Mutations in a minibinder against a CdiI immunity protein domain

The binder covered a largely helical surface of a CdiI immunity protein domain-containing protein, where exposed aliphatic and aromatic side chains lay among charged and polar ones. It was a 93-residue minibinder that met this surface with two helices. All structures and effects described here were computed, and binding was never measured.

Target sequence: MTNKEIETLDLFIYRTSMWINPIDKNTITSFIHGFEAGTDKKSFTSLLKDYLESEHNINGSNQGWPNQVLLYAQKNELSWSNAFLELGITIISKLKTVANNELS

Starting design: HLSEAEIKERAEIAENFLDVAKNALKFVKKEMKHPEKLSRDDKKEYLNALKVYLRVIKKDMKQHKKNKKLLKQLKKAKKQHEKEVKKVEKALA

Backbone model:
Amino acid sequence: MTNKEIETLDLFIYRTSMWINPIDKNTITSFIHGFEAGTDKKSFTSLLKDYLESEHNINGSNQGWPNQVLLYAQKNELSWSNAFLELGITIISKLKTVANNELS
Amino acid sequence: HLSEAEIKERAEIAENFLDVAKNALKFVKKEMKHPEKLSRDDKKEYLNALKVYLRVIKKDMKQHKKNKKLLKQLKKAKKQHEKEVKKVEKALA
Repeated sequence: MTNKEIETLDLFIYRTSMWINPIDKNTITSFIHGFEAGTDKKSFTSLLKDYLESEHNINGSNQGWPNQVLLYAQKNELSWSNAFLELGITIISKLKTVANNELS
Repeated sequence: HLSEAEIKERAEIAENFLDVAKNALKFVKKEMKHPEKLSRDDKKEYLNALKVYLRVIKKDMKQHKKNKKLLKQLKKAKKQHEKEVKKVEKALA
């Protein structure tokens, strides 16, 4: 992902209502899928799936990453949207590490 | 049991998180300079966002308790976010 794309996702996370209304599972999922349709790689959702599988033992299924977020939310007693925001912050932080290594 | 490389990678991710959290805090602080221009829903969204960042800060503090330099930075970020939470809560009261 480009630095501009990472910055866009970063802004989406801390000012979500600027981009979508209402803020819920369906609108967030649609935004992320639309955002990634404009990129060659699905870097955000791929890294999110890998993170949830490796660090939290929440495996992907035919239901995809939105169901993995649901399982994380249930495990941590969070709303789906707050689980997504928390996970999104972590994934953006990881994406910045990957982007820096690719530029070296 | 994490390898030395995994410990270093997790520390780097936490350092990037500190930058992410700092940018979000800066944005909320700028918006809160003029709270009269913000709707109640805007203030609630900022309050929720600050609390989400605080939750991640606290998780990183637990994960990195043996890294004194990183822990000092996380404690500073925690204090700064908590101060802004109180400001937003006061504006919502």

Each step was made on the best design so far, called the working design, and compared with it. Mutations always refer to the binder.

Step 1, R10K in the first helix, was predicted to be neutral. Lysine kept the salt bridge that arginine had made with target E55, so either positive side chain appeared to serve. The starting design remained the working design.

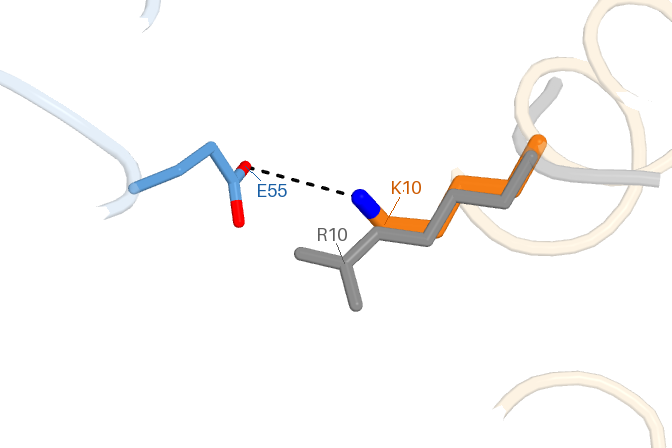
R10K beside target E55, with the old side chain in gray, the new one in orange and target residues in blue. These views use one predicted model apiece and draw its polar contacts as dashes; a bond that most other predictions lack is treated as absent in the text.

In step 2, N16S in the first helix was predicted to be beneficial and was carried forward. Asparagine had rested against target S93 and K96, with hydrogen bonds to T97 and the backbone of S93. Serine kept only the packing on S93 and the bond to T97. A smaller polar residue may have fitted more easily against this target helix, although the contacts alone did not explain the gain.

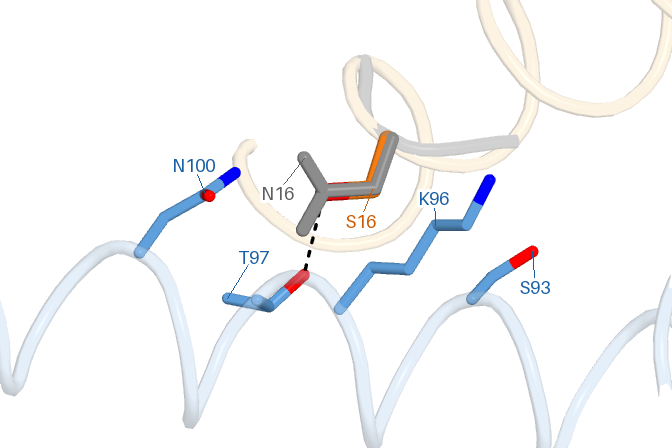
N16S with target S93, K96, T97 and N100.

Step 3 introduced A49L in the second helix, which was predicted to stabilize the complex. Alanine had scarcely reached target Y14, whereas leucine lay against both I13 and Y14 of the target. Binder Y53 lost its own contact with Y14, but the longer nonpolar side chain probably covered this hydrophobic patch better. L49 joined the working design.

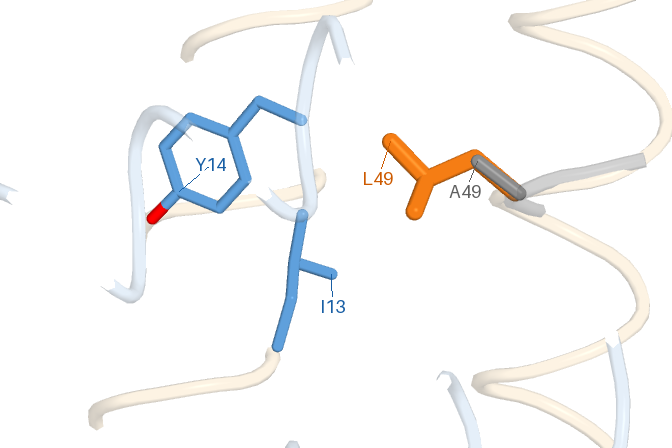
A49L with target I13 and Y14.

Step 4 combined F27R+Y46I+V56I, and predicted binding was stronger. In the first helix, F27 had leaned on target Y14. Arginine kept that contact, added packing on target L11 and a salt bridge to target D10, and hydrogen-bonded to Y14 through its own backbone. In the second helix, I46 gave up the tyrosine's hydrogen bond and packing with target R15, while I56 sat against target E86 and I89 as valine had.

Nearby, binder V28 and E31 gained hydrogen bonds to Y14, and V28 also packed against it. Binder A24 lost its contact with Y14, and L49 its contact with target I13. The new network around Y14 was a plausible source of the gain, but no single mutation could be credited. All three were carried forward.

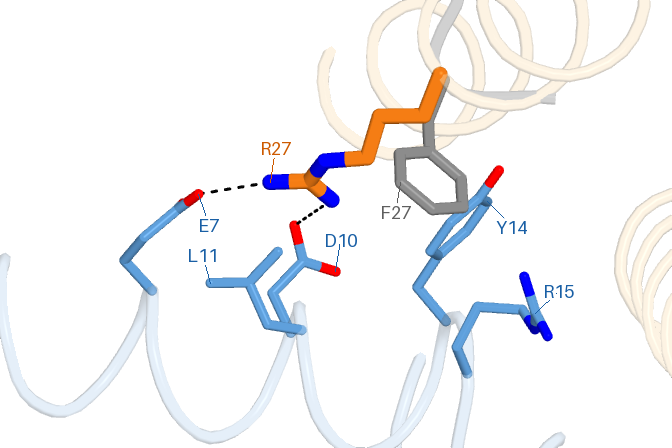
F27R with target D10, L11, Y14 and R15.

V52I, in the second helix, was predicted to be harmless in step 5. Isoleucine kept valine's contacts with target L85 and E86 and also reached N82, while binder R55 lost its hydrogen bond to target N76 and its packing on E86. The extra bulk brought no net advantage, and valine stayed.

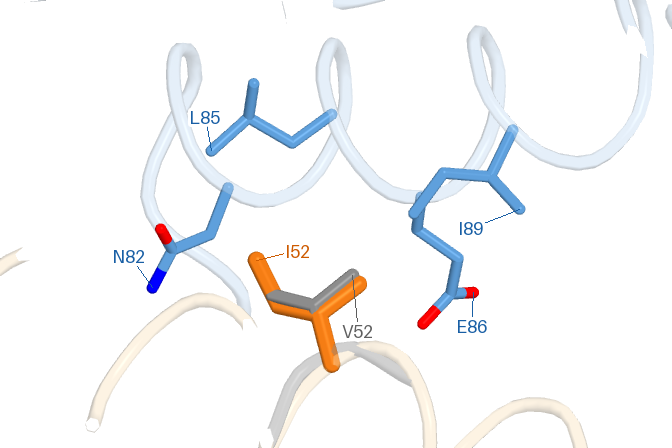
V52I with target N82, L85, E86 and I89.

Step 6 placed N48E in the same helix, with no predicted change in binding. Glutamate, like asparagine, hydrogen-bonded to target N82, suggesting that either an amide or an acid could fill this role. Binder V52 gained contact with N82, and R55 loosened as in step 5. The mutation was not kept.

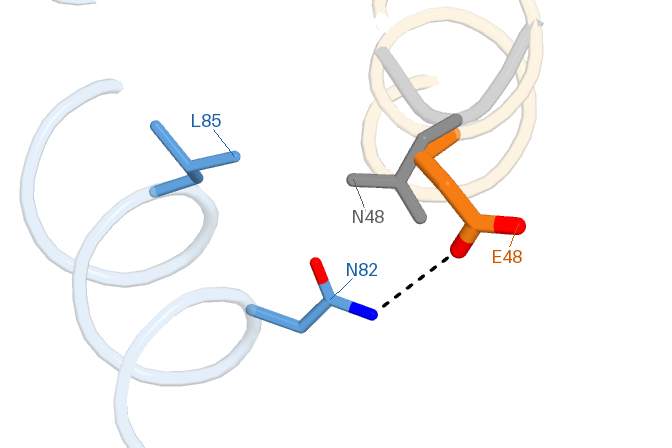
N48E with target N82 and L85.

In step 7, V52A was predicted to be neutral. Even alanine touched target L85 and E86. Among several shifts elsewhere, binder L49 regained target I13, and N48 traded its hydrogen bond to N82 for packing. Position 52 thus seemed to accept a range of aliphatic sizes, and the working design was unchanged.

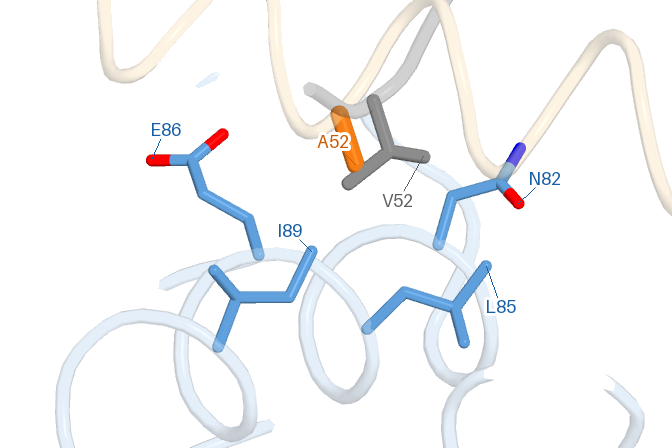
V52A with target N82, L85, E86 and I89.

Step 8, E31M+E45R+Y53N, was predicted to destabilize the complex severely. E31 in the first helix and E45 in the second had both formed salt bridges with target R15. E31 had also hydrogen-bonded to Y14, and E45 to the S17 side chain and the backbone of T16 and S17. The replacements met other target residues, with M31 against M18 and R45 against M18 and N21.

In the second helix, N53 only grazed target I89, on which tyrosine had rested, and the backbone bonds from binder R27 and V28 to Y14 disappeared. Removing two acids near R15 while adding a positive charge was a likely cause, though the three effects could not be separated. The set was discarded.

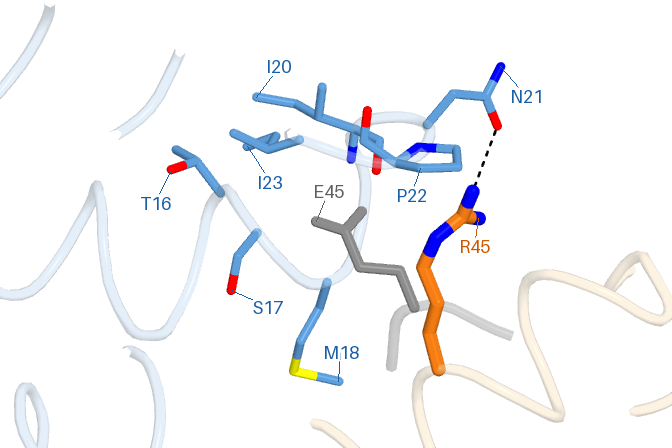
E45R with target T16, S17, M18 and N21.

Predicted binding was about the same with I46M in step 9. Isoleucine had only brushed target R15, and methionine was similarly distant from Y14 and R15. Neither appeared to contribute much from this position in the second helix, and I46 remained.

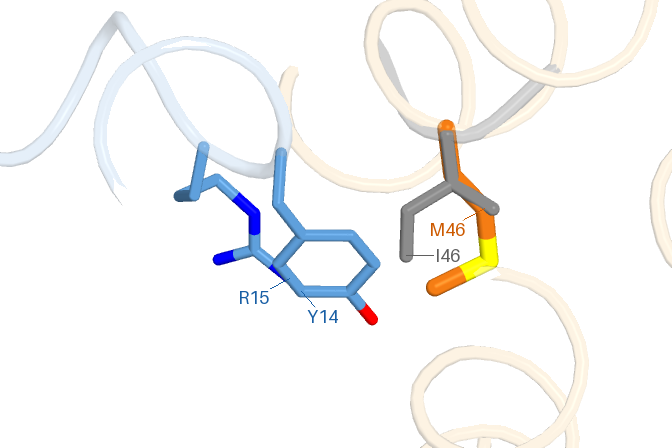
I46M with target Y14 and R15.

Step 10 made R55K in the second helix and was predicted to be harmless. Lysine preserved the salt bridge and packing with target E86 but lost arginine's hydrogen bond to N76 and contact with L78. Binder K59 also let go of target Y72 and E86, while V20 gained target I92. The retained charge pair may have been sufficient. Arginine stayed in the working design.

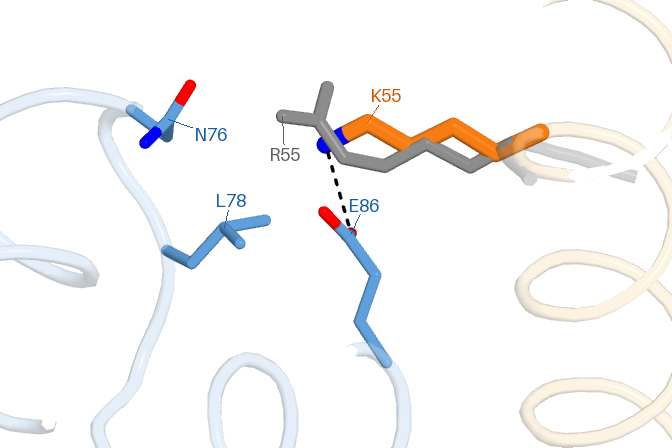
R55K with target N76, L78 and E86.

D42Q, in the second helix, was predicted to be neutral in step 11 and was not adopted. Aspartate had packed against target R15 and formed a salt bridge with it, whereas glutamine hardly reached it. Binder E45 also lost its packing on target S17. With E31 and E45 still paired to R15, this acid was probably dispensable.

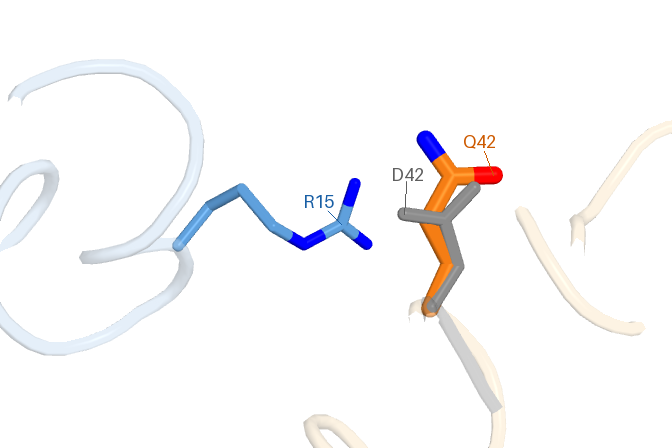
D42Q with target R15.

In step 12, F17H+V52M+Y53W was predicted to be strongly deleterious. F17 in the first helix and Y53 in the second had both covered target I89, and V52 had lain against L85 and E86. The variant could not be placed reliably on the target, so its contacts were unknown. A more polar ring and two larger side chains may have disrupted this hydrophobic region, but no one mutation could be blamed. None was kept.

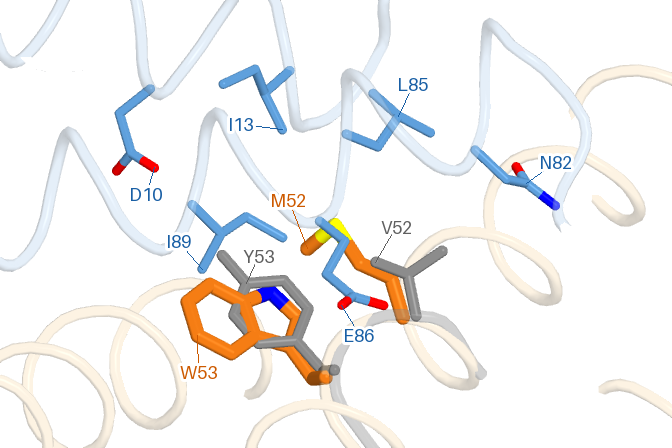
V52M+Y53W laid onto the earlier design's pose, with target I13, L85, E86 and I89.

Step 13 introduced R55F, and predicted binding was far weaker. No dependable binding arrangement emerged. Phenylalanine could supply neither arginine's salt bridge to target E86 nor its hydrogen bond to N76. Since lysine had been tolerated without the N76 bond, the loss of charge, or a poor fit of the rigid ring, was the likelier cause. R55 was retained.

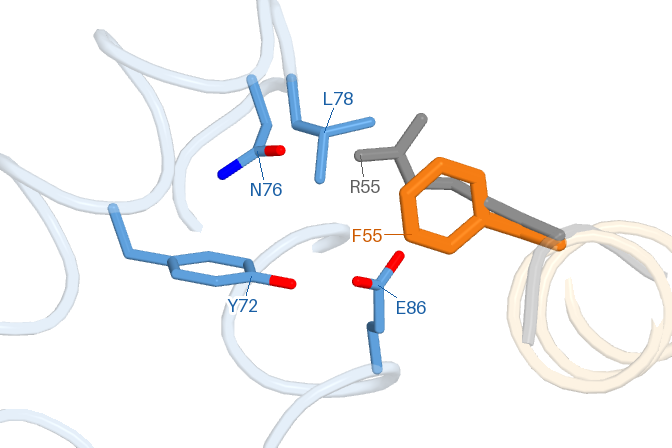
R55F laid onto the earlier design's pose, with target Y72, N76, L78 and E86.

R10H, in step 14, was predicted to be neutral. Histidine replaced the salt bridge to target E55 with a hydrogen bond. Together with step 1, this suggested that a hydrogen-bond donor was adequate here, even without a full charge. The working design kept arginine.

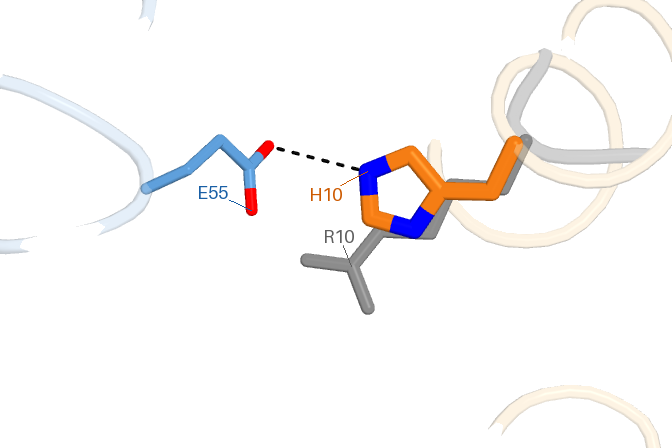
R10H with target E55.

In step 15, E31L was predicted to be harmful. Glutamate had packed on and hydrogen-bonded to target Y14 while forming a salt bridge with R15, and leucine made little contact with either. Binder V28 also lost its hold on Y14, and D42 its packing on R15. The acid appeared to support the surrounding network, consistent with step 8, in which it had also been replaced by a nonpolar residue. E31 stayed.

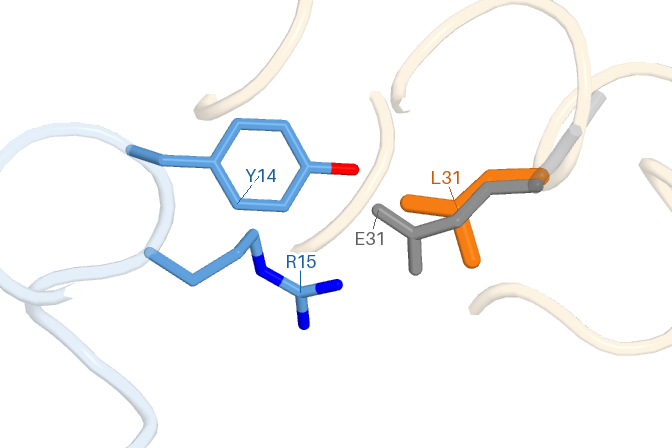
E31L with target Y14 and R15.

Step 16, E12P in the first helix, left predicted binding essentially unchanged. Glutamate had lain at the fringe of the interface near target T97 and N101, and the proline backbone hydrogen-bonded to T97. Proline usually strains a helix, and the contacts did not show why it was tolerated. It was not carried forward.

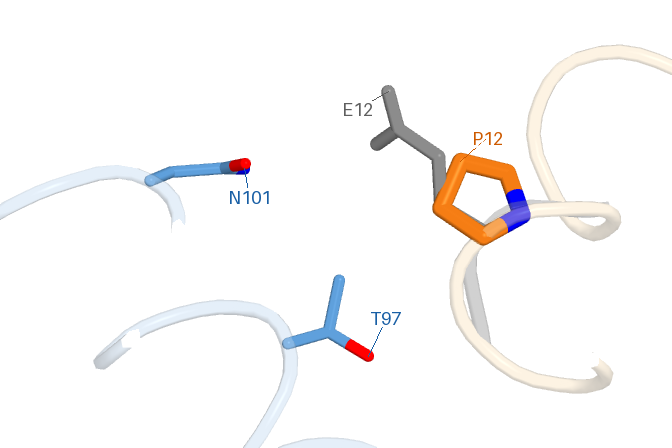
E12P with target T97 and N101.

In step 17, K59R in the second helix was predicted to be harmless. Lysine had made a hydrogen bond to target Y72 and a salt bridge to E86, whereas arginine hydrogen-bonded to target Y51 and T90. One set of polar partners seemed to substitute for the other, and lysine remained.

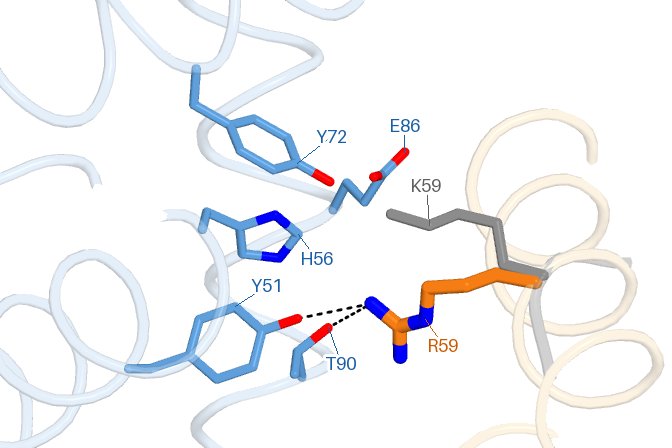
K59R with target Y51, Y72, E86 and T90.

The best design overall was the product of step 4, carrying N16S+F27R+Y46I+A49L+V56I. Its interface was modelled with confidence, and its predicted binding was far stronger than that of the starting design.

Final design: HLSEAEIKERAEIAESFLDVAKNALKRVKKEMKHPEKLSRDDKKEILNLLKVYLRIIKKDMKQHKKNKKLLKQLKKAKKQHEKEVKKVEKALA

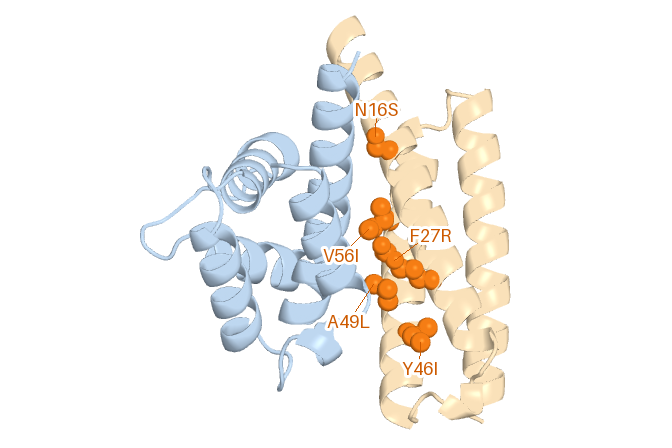
The final complex, with the target in pale blue, the binder in pale orange and side chains that differ from the start as orange spheres.

The predictions favored a binder that surrounded target Y14 and R15 with both packing and polar contacts. This meant leucine over alanine at binder position 49, and glutamate at 31 to engage both target residues. Binder R27, paired with target D10, and E45, bound to R15, T16 and S17, completed this region, although each was changed only alongside other mutations. Along the target helix bearing E86 and T97, the predictions favored serine over asparagine at binder position 16 and a positive side chain at 55. The best design also covered target I89 with nonpolar surface from F17, Y53 and I56, none of which was tested alone.

Binder positions 10, 12, 42, 46, 48 and 59 tolerated the single mutations tried, as did 52 with alanine or isoleucine. The changes the predictions disfavored were leucine at 31, phenylalanine at 55, and the combinations that removed the acids at 31 and 45 or altered the aromatic residues over target I89.